Researcher: The target is a WbuC family cupin fold metalloprotein from Bacteroidota, possibly one domain of it: MIKIDKQFTDKYIHLASSSERKRTNYNFHKEMSDTLQRMLNILNKNTYVQAHKHENPDKREVFIILTGKVLVVEFDDLGEITEHIILDRELGNYGCEIAPGTWHTIICMENNSVLYELKDGPYVVETDKQFAPWTPTEGDEGCDDFNKSIVGKIMNEV

The starting design is an 88-residue minibinder: MVKYDLKNTAEFAEALKKRLAEKGIPSQIQFEIGANFVEFNVQPDDDVFFIFYRDGKFHVVVDDPSDDEEIIKEILDELKEEFEGLYV

Predicted complex (target, then binder):
């Protein structure tokens, strides 16, 4: 049994805070061939996750919030927001399921936020993600402005 | 400006995995490619460490100060020329 308790998550929160990207994944699956990927995803407010989808192969994806606050956003093919949820246990928003082929991203709203993520395997780096062409690449200028624009639209900030 | 690509980065990740295993650190490796960086997420057993490359420098982040950090840095020194040659 691997316990996902505060001691376990605090370890990876510390690792993420020490990293250049202020982010970490921890994989519970020990082989890339595993058909059920299970991972922790630790994010901070300056983390940028480029919008993407999982298609060909189609993959189901689930996010569950363990601590903190993370906005999950879905888009249409033109980059317009179609759905969102602010994952936060204090709001009673515990998780979401992302259908295969849906453009989506996650935006961290509180430092040291922890998601439990499930996704169909196997993992193949060449086909795991298709990145949205209307979005900046991680490391480019404009990543913060993109995230701020999304949050502003959802919170009706102009 | 150096552009990192998926195929060459995956080849390097396999070389890194082999070298770590030879030193007694069998691990899975995933990586992320940004506009101006590459980050390797290396997971031996129940642990994780990062190898971040930007502007000709590797940065290694581990959870504890350990002998593994020195071993990792030695491997990176040995592989640095090979890594940089993939993107020439």
């Amino acid at each position: 049994m691997i316990k996902i308790d505060k001691q376990f998550t605090d370890k990876y929160i510390h690792l993420a805070s020490s990293s250049e990207r202020k982010r970490t994944n921890y994989n519970f699956h020990k082989e890339m061939s595993d058909t059920l990927q299970r991972m922790l995803n630790i994010l901070n407010k300056n983390t940028y996750v480029q919008a993407h989808k999982h298609e060909n192969p189609d993959k189901r994806e689930v996010f569950i919030i363990l601590t903190g606050k993370v906005l999950v956003v879905e888009f249409d093919d033109l980059g317009e927001i179609t759905e969102h949820i602010i994952l936060d246990r204090e709001l009673g928003n515990y998780g979401c399921e992302i259908a295969p082929g849906t453009w989506h991203t996650i935006i961290c709203m509180e430092n040291n936020s922890v998601l439990y993520e499930l996704k169909d395997g196997p993992y193949v780096v060449e086909t795991d993600k298709q990145f949205a062409p209307w979005t900046p690449t991680e490391g480019d200028e404009g990543c913060d402005d993109f995230n701020k624009s999304i949050v502003g639209k959802i919170m009706n900030e102009v | 400006m150096v552009k990192y690509d998926l195929k060459n980065t995956a080849e390097f990740a396999e070389a890194l995995k082999k070298r770590l295993a030879e030193k007694g650190i069998p691990s899975q490796i995933q990586f992320e490619i940004g506009a101006n960086f590459v980050e390797f997420n290396v997971q031996p057993d129940d642990d994780v460490f990062f190898i971040f490359y930007r502007d000709g420098k590797f940065h290694v982040v581990v959870d504890d100060p350990s002998d593994d950090e020195e071993i990792i840095k030695e491997i990176l020194d040995e592989l640095k020329e090979e890594f940089e040659g993939l993107y020439v």

Where do they meet?

Modeller: Mainly along the target's Lys11 to Met32, which spans a helix, a strand and loops, with further contacts around its Tyr123 and Glu138. The binder uses mostly strands and loops. Nothing here is measured; every structure and every effect on binding is a computed prediction.

Researcher: Does p.Asn41Glu with p.His59Asp favour binding or disfavour it?

Modeller: The pair is predicted to disfavour it. Asn41, on the binder's second strand, hydrogen-bonds to the backbone of target Asn25. Glutamate keeps that bond, adding a salt bridge to target Arg21 and a hydrogen bond to Thr24. On the fourth strand, His59 grazes target Glu20, whereas aspartate makes no lasting contact. An acid near Glu20 may be unwelcome, but either mutation could be responsible. The starting design remains the baseline.

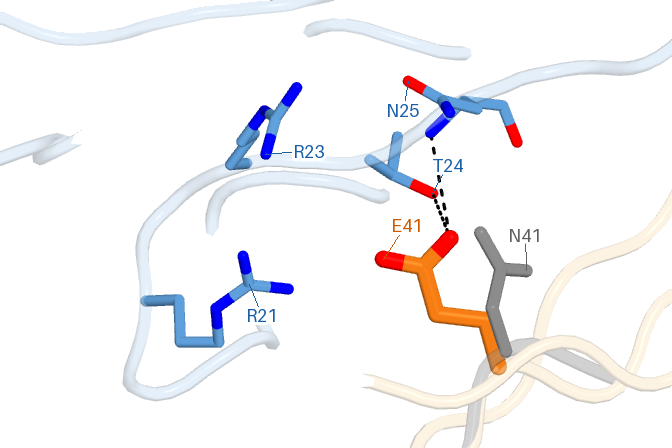
The p.Asn41Glu site with target Arg21, Thr24 and Asn25; close-ups show the old side chain gray, the new one orange and target residues blue. Dashes in these pictures mark polar contacts in a single prediction; a bond that most other predictions lack is treated as absent in the text.

Researcher: Is p.Phe31Tyr with p.Phe37Met a good idea or a bad one for binding?

Modeller: A bad one, with a large predicted drop. Phe31, on the first strand, rests against target Val125, and the loop residue Phe37 lies against target Arg21 and Glu138. The variant has no reliable pose, so I cannot tell whether the added hydroxyl or the lost ring matters more.

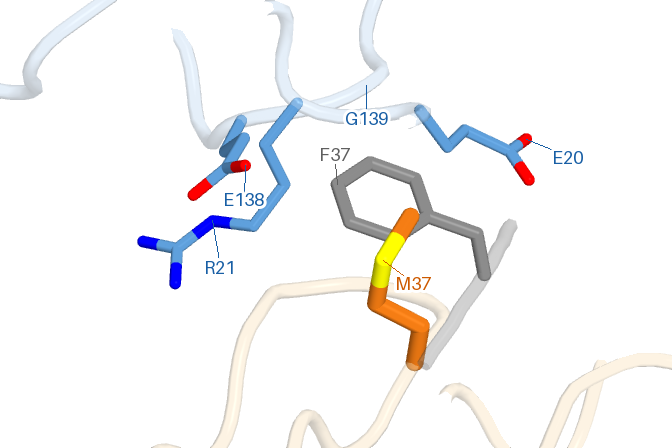
The p.Phe37Met site with target Glu20, Arg21 and Glu138.

Researcher: Assess whether p.Glu39Met with p.His59Arg is likely to gain or lose affinity.

Modeller: It is predicted to lose affinity. Methionine still touches target Arg21 from the second strand but gives up Glu39's salt bridge to it. Arg59 gains a bridge to target Glu20. Binder Glu32 now pairs with Arg21 but also sits near the like-charged target Glu138. Losing the Glu39 bridge may outweigh the gains, though neither mutation is seen alone.

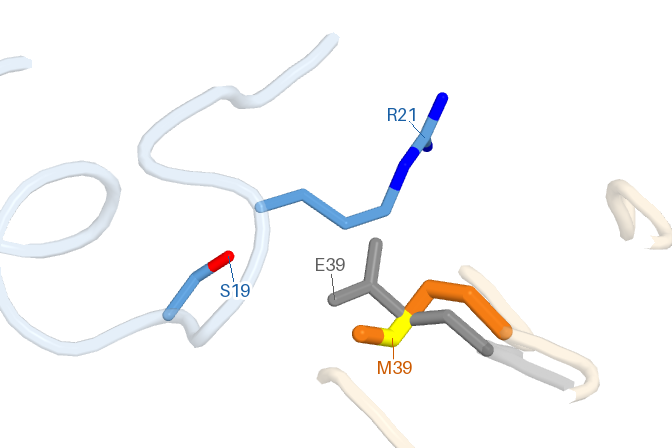
The p.Glu39Met site with target Ser19 and Arg21.

Researcher: What happens to affinity with p.Gln28Met and p.His59Lys?

Modeller: Predicted affinity rises, and this design becomes the baseline. Gln28, on the first strand, hydrogen-bonds to target Asn27 and the His29 backbone and touches Met32. Methionine trades those bonds for packing along the target's Asn27 and His29 through Met32. Lys59 forms a salt bridge with target Glu20. Broader packing and complementary charge are both plausible causes, and the credit cannot be divided.

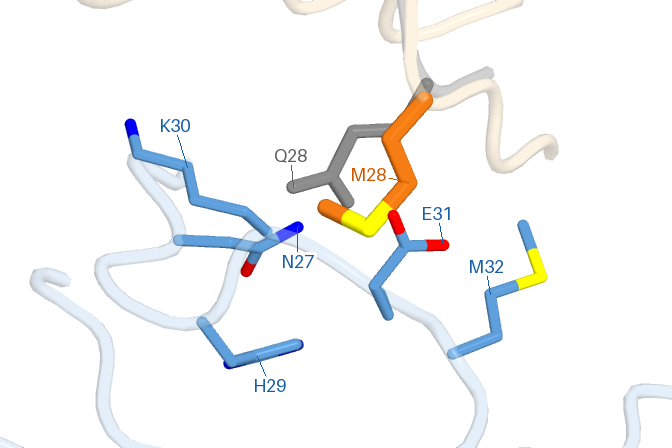
The p.Gln28Met site with target Asn27, His29, Lys30, Glu31 and Met32.

Researcher: Is p.Phe50Leu predicted to be the better binder?

Modeller: No, it is predicted to be far worse. Phe50, on the third strand, lies against target Leu15 and Thr24. Leucine is also hydrophobic, yet the complex has no dependable pose, leaving no new contacts to explain the result.

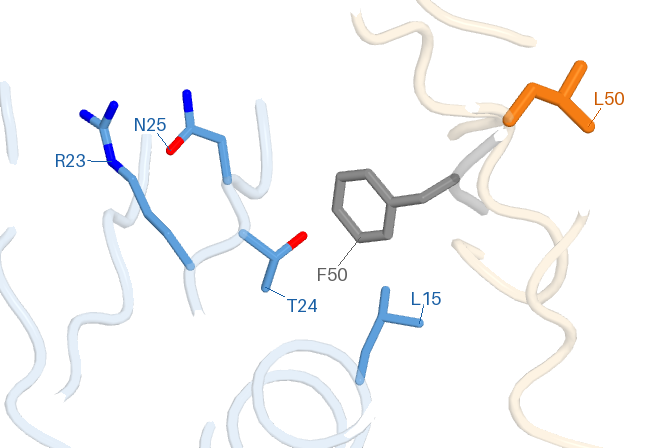
The p.Phe50Leu site with target Leu15, Arg23, Thr24 and Asn25.

Researcher: Does p.Arg54Val favour binding?

Modeller: It is predicted to disfavour it. Arg54, also on the third strand, forms a salt bridge with target Glu20. Valine is short and uncharged and makes no steady contact, and binder Asp46 also loses its bridge to target Lys30. Glu20 seems to benefit from arginine even with Lys59 present.

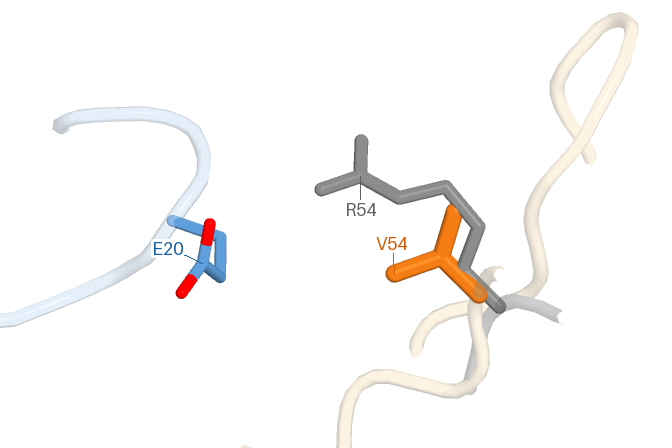
The p.Arg54Val site with target Glu20.

Researcher: And p.Asn36Glu, good idea or bad?

Modeller: Bad, as predicted binding drops sharply. Asn36 sits in a loop and only brushes target Gly139, and glutamate finds no steady partner. Such a small contact change does not explain the drop. Repulsion from the target's Glu138 and Asp140, or an altered binder loop, might.

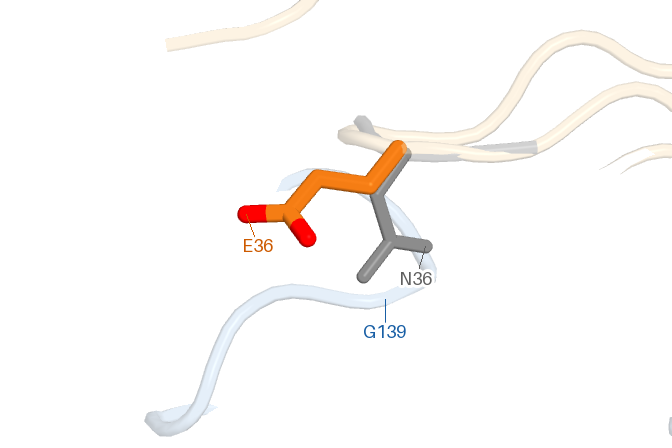
The p.Asn36Glu site with target Gly139.

Researcher: Is p.Glu32Lys likely to gain or lose affinity?

Modeller: The prediction is a loss. Glu32, on the first strand, lies against target Arg21. Lysine keeps that contact and also reaches target Glu138, but forms no salt bridge. Placing a positive charge beside arginine probably costs more than the extra packing returns.

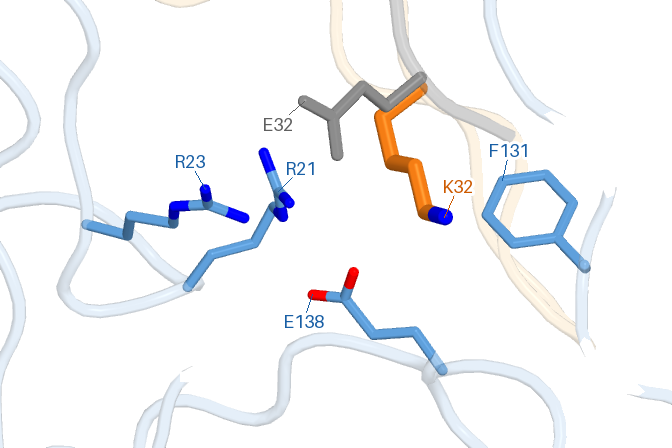
The p.Glu32Lys site with target Arg21, Arg23 and Glu138.

Researcher: What happens to affinity with p.Phe50Val?

Modeller: It rises in the prediction, making this the baseline. Valine keeps phenylalanine's contact with target Leu15 and gives up the one with Thr24, so added contact is not the explanation. Nor is size alone, since leucine fares far worse than either. Valine branches at its beta carbon, a shape that suits strands and may help here.

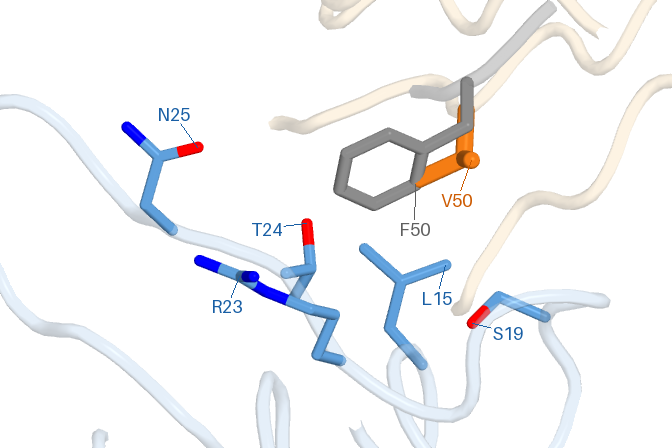
The p.Phe50Val site with target Leu15, Ser19 and Thr24.

Researcher: Is p.Ile29Ala predicted to bind better?

Modeller: No, it is predicted to bind much worse. Both side chains make only glancing contact with target Met32 from the first strand. However, binder Asp45 and Asp46 lose backbone hydrogen bonds to target Lys30 and Tyr12, respectively. Isoleucine may support the binder's own fold and so position that loop.

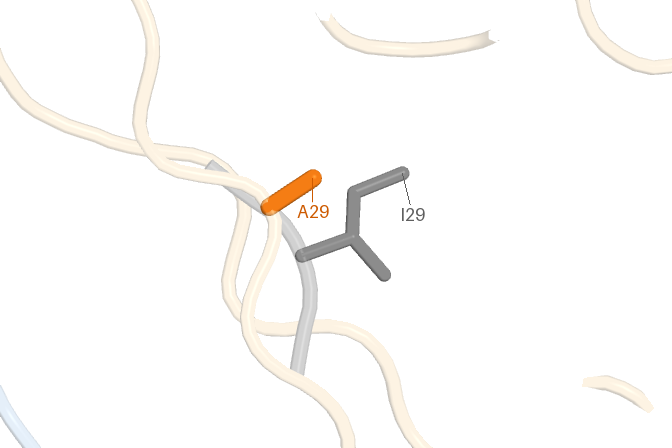
The p.Ile29Ala site, with no target residue close enough to draw.

Researcher: Does p.Gln30His favour binding or disfavour it?

Modeller: It is predicted to favour it, and the baseline takes on this mutation. Gln30, on the first strand, hydrogen-bonds to target Asn27 and touches Tyr123. Histidine keeps both and adds packing against target Met32, although the binder loses contacts with target Glu126 and Thr137 elsewhere. A flat, polar ring seems suited to a spot offering both a hydrogen bond and hydrophobic surface.

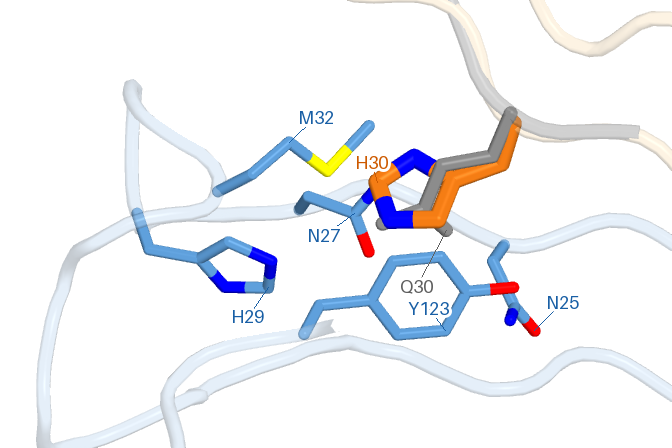
The p.Gln30His site with target Asn27, Met32 and Tyr123.

Researcher: Is p.Asp46Glu with p.Val50Leu a good idea for binding?

Modeller: No, predicted binding falls steeply, with no trustworthy pose. The loop residue Asp46 has a salt bridge to target Lys30, a hydrogen bond to Tyr26 and a backbone hydrogen bond to Tyr12. Glutamate keeps the charge but is longer, which might upset that geometry. Yet leucine at 50, the position facing target Leu15, already fares badly alone and could account for the whole loss.

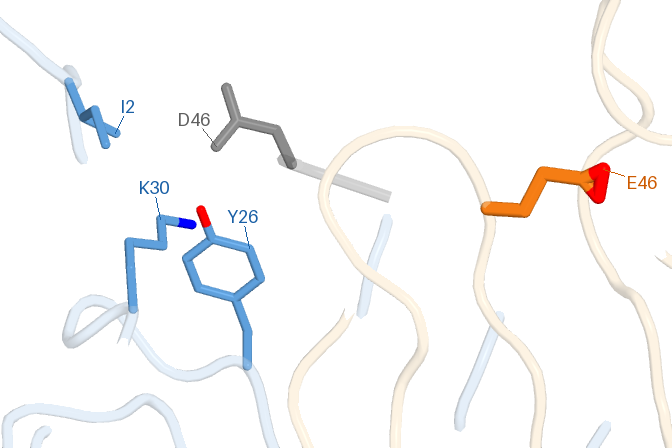
The p.Asp46Glu variant laid onto the earlier design's pose, with target Tyr26 and Lys30.

Researcher: Assess p.Ile29Leu together with p.Asp46Ile.

Modeller: A large loss of affinity is predicted, again without a reliable pose. Isoleucine at 46 can form neither the salt bridge to target Lys30 nor the side-chain bond to Tyr26. Leucine at 29 reshapes a residue that hardly meets the target but may support the fold. Either could be responsible.

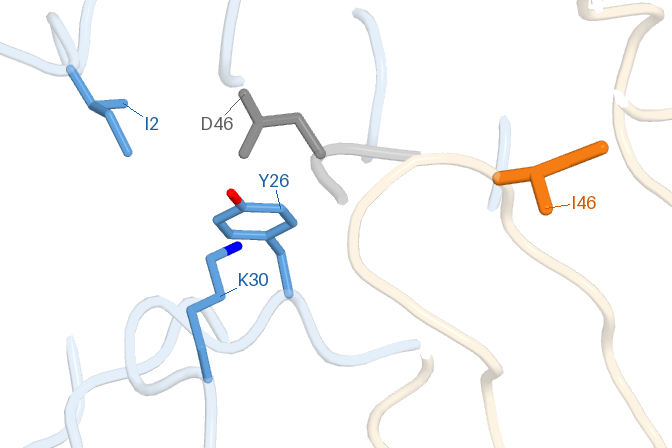
The p.Asp46Ile variant laid onto the earlier design's pose, with target Tyr26 and Lys30.

Researcher: What happens to affinity with p.Asn41Asp?

Modeller: Predicted affinity falls heavily, and no convincing pose emerges. In the baseline, Asn41 hydrogen-bonds to target Thr24 and the Asn25 backbone. Aspartate has nearly the same shape but is charged and lacks the amide's hydrogen-bond donor. The earlier design with glutamate here also ranks lower, albeit with a second mutation, so a neutral amide probably suits this spot.

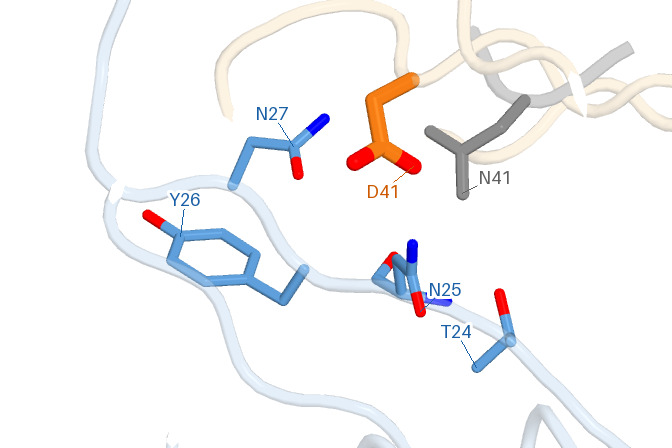
The p.Asn41Asp variant laid onto the earlier design's pose, with target Thr24 and Asn25.

Researcher: Is p.Glu32Asp predicted to be the better binder?

Modeller: No, it is predicted to be far worse. In this baseline, Glu32 lies against target Arg21 and forms a salt bridge with Lys129. The aspartate variant has an uncertain pose, and its shorter side chain may not reach those partners. Taken with the lysine result, this suggests that both length and charge matter.

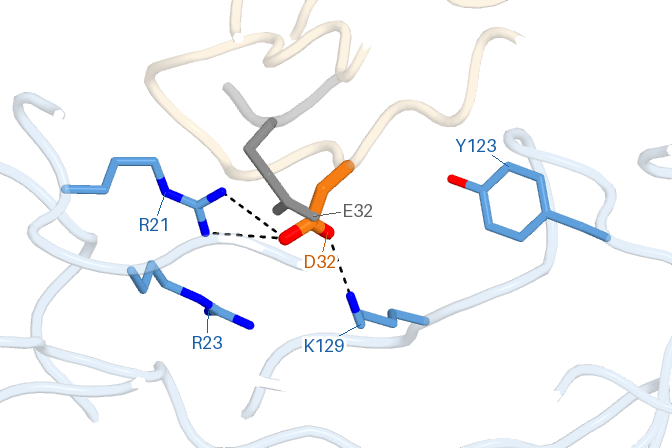
The p.Glu32Asp site with target Arg21 and Lys129.

Researcher: Does p.Asp46Ser favour binding?

Modeller: It is predicted to disfavour it strongly. Serine keeps the backbone hydrogen bond to target Tyr12 but loses the bond to Tyr26 and the bridge to Lys30. Binder Asp47 gains a bridge to target Lys11, while binder Arg54 loses its bridge to Glu20. As the only mutation here, it gives the clearest evidence that Asp46's side chain matters.

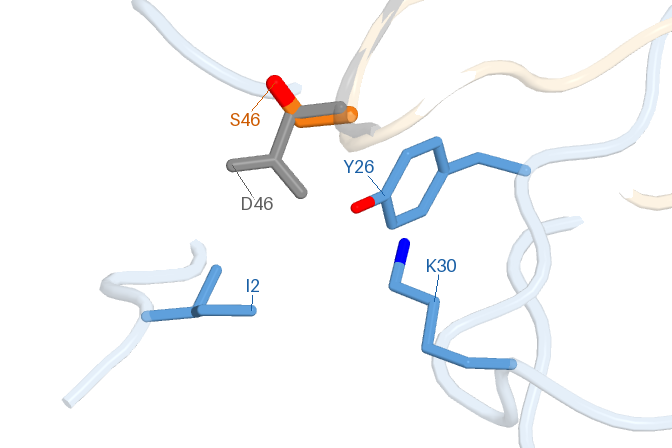
The p.Asp46Ser site with target Tyr26 and Lys30.

Researcher: Is p.Gly34Tyr a good idea or a bad one?

Modeller: A bad one, with a steep predicted drop. Gly34, in a loop, skims target Thr137 and Glu138. Tyrosine packs against target Arg21 and Glu138 and hydrogen-bonds to Arg21. But binder Glu32 loses Arg21, and binder His30 loses target Asn27 and Met32 while gaining a bond to Tyr123. The bulky ring appears to win its contacts by displacing established ones.

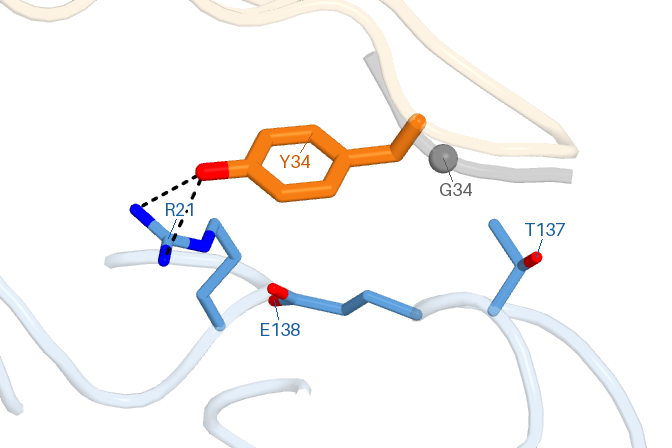
The p.Gly34Tyr site with target Arg21, Thr137 and Glu138.

Researcher: Which design is best overall?

Modeller: The one carrying p.Gln28Met, p.Gln30His, p.Phe50Val and p.His59Lys. It is predicted to bind far better than the starting design, with a confidently modelled interface.

Its sequence is: MVKYDLKNTAEFAEALKKRLAEKGIPSMIHFEIGANFVEFNVQPDDDVFVIFYRDGKFKVVVDDPSDDEEIIKEILDELKEEFEGLYV

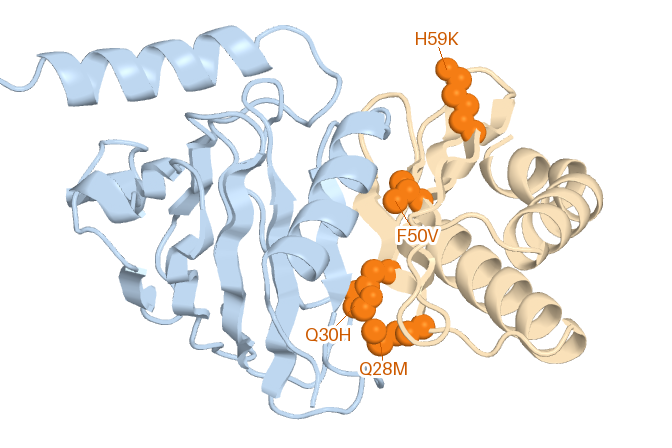
The whole final complex, with the target pale blue, the binder pale orange and side chains that differ from the start as orange spheres.

Researcher: What does this target want from a binder?

Modeller: The predictions favour a short acid at binder position 46 for target Tyr26 and Lys30, a neutral amide at 41 for target Thr24 and Asn25, and histidine at 30 for target Asn27, Met32 and Tyr123. Valine at 50 suits target Leu15. Charges are best matched locally, with glutamate at 32 for the target's Arg21 and Lys129, and arginine at 54 for its Glu20. Met28, Lys59, Glu39, Phe31 and Phe37 also belong to the favoured interface, though the evidence for each comes from paired mutations.

The predictions argue against leucine at 50, aspartate at 41, lysine or aspartate at 32, and stripping the charge from 46 or 54. They also favour keeping the binder's Ile29, Gly34 and Asn36, which scarcely touch the target yet are costly to replace with alanine, tyrosine and glutamate, respectively.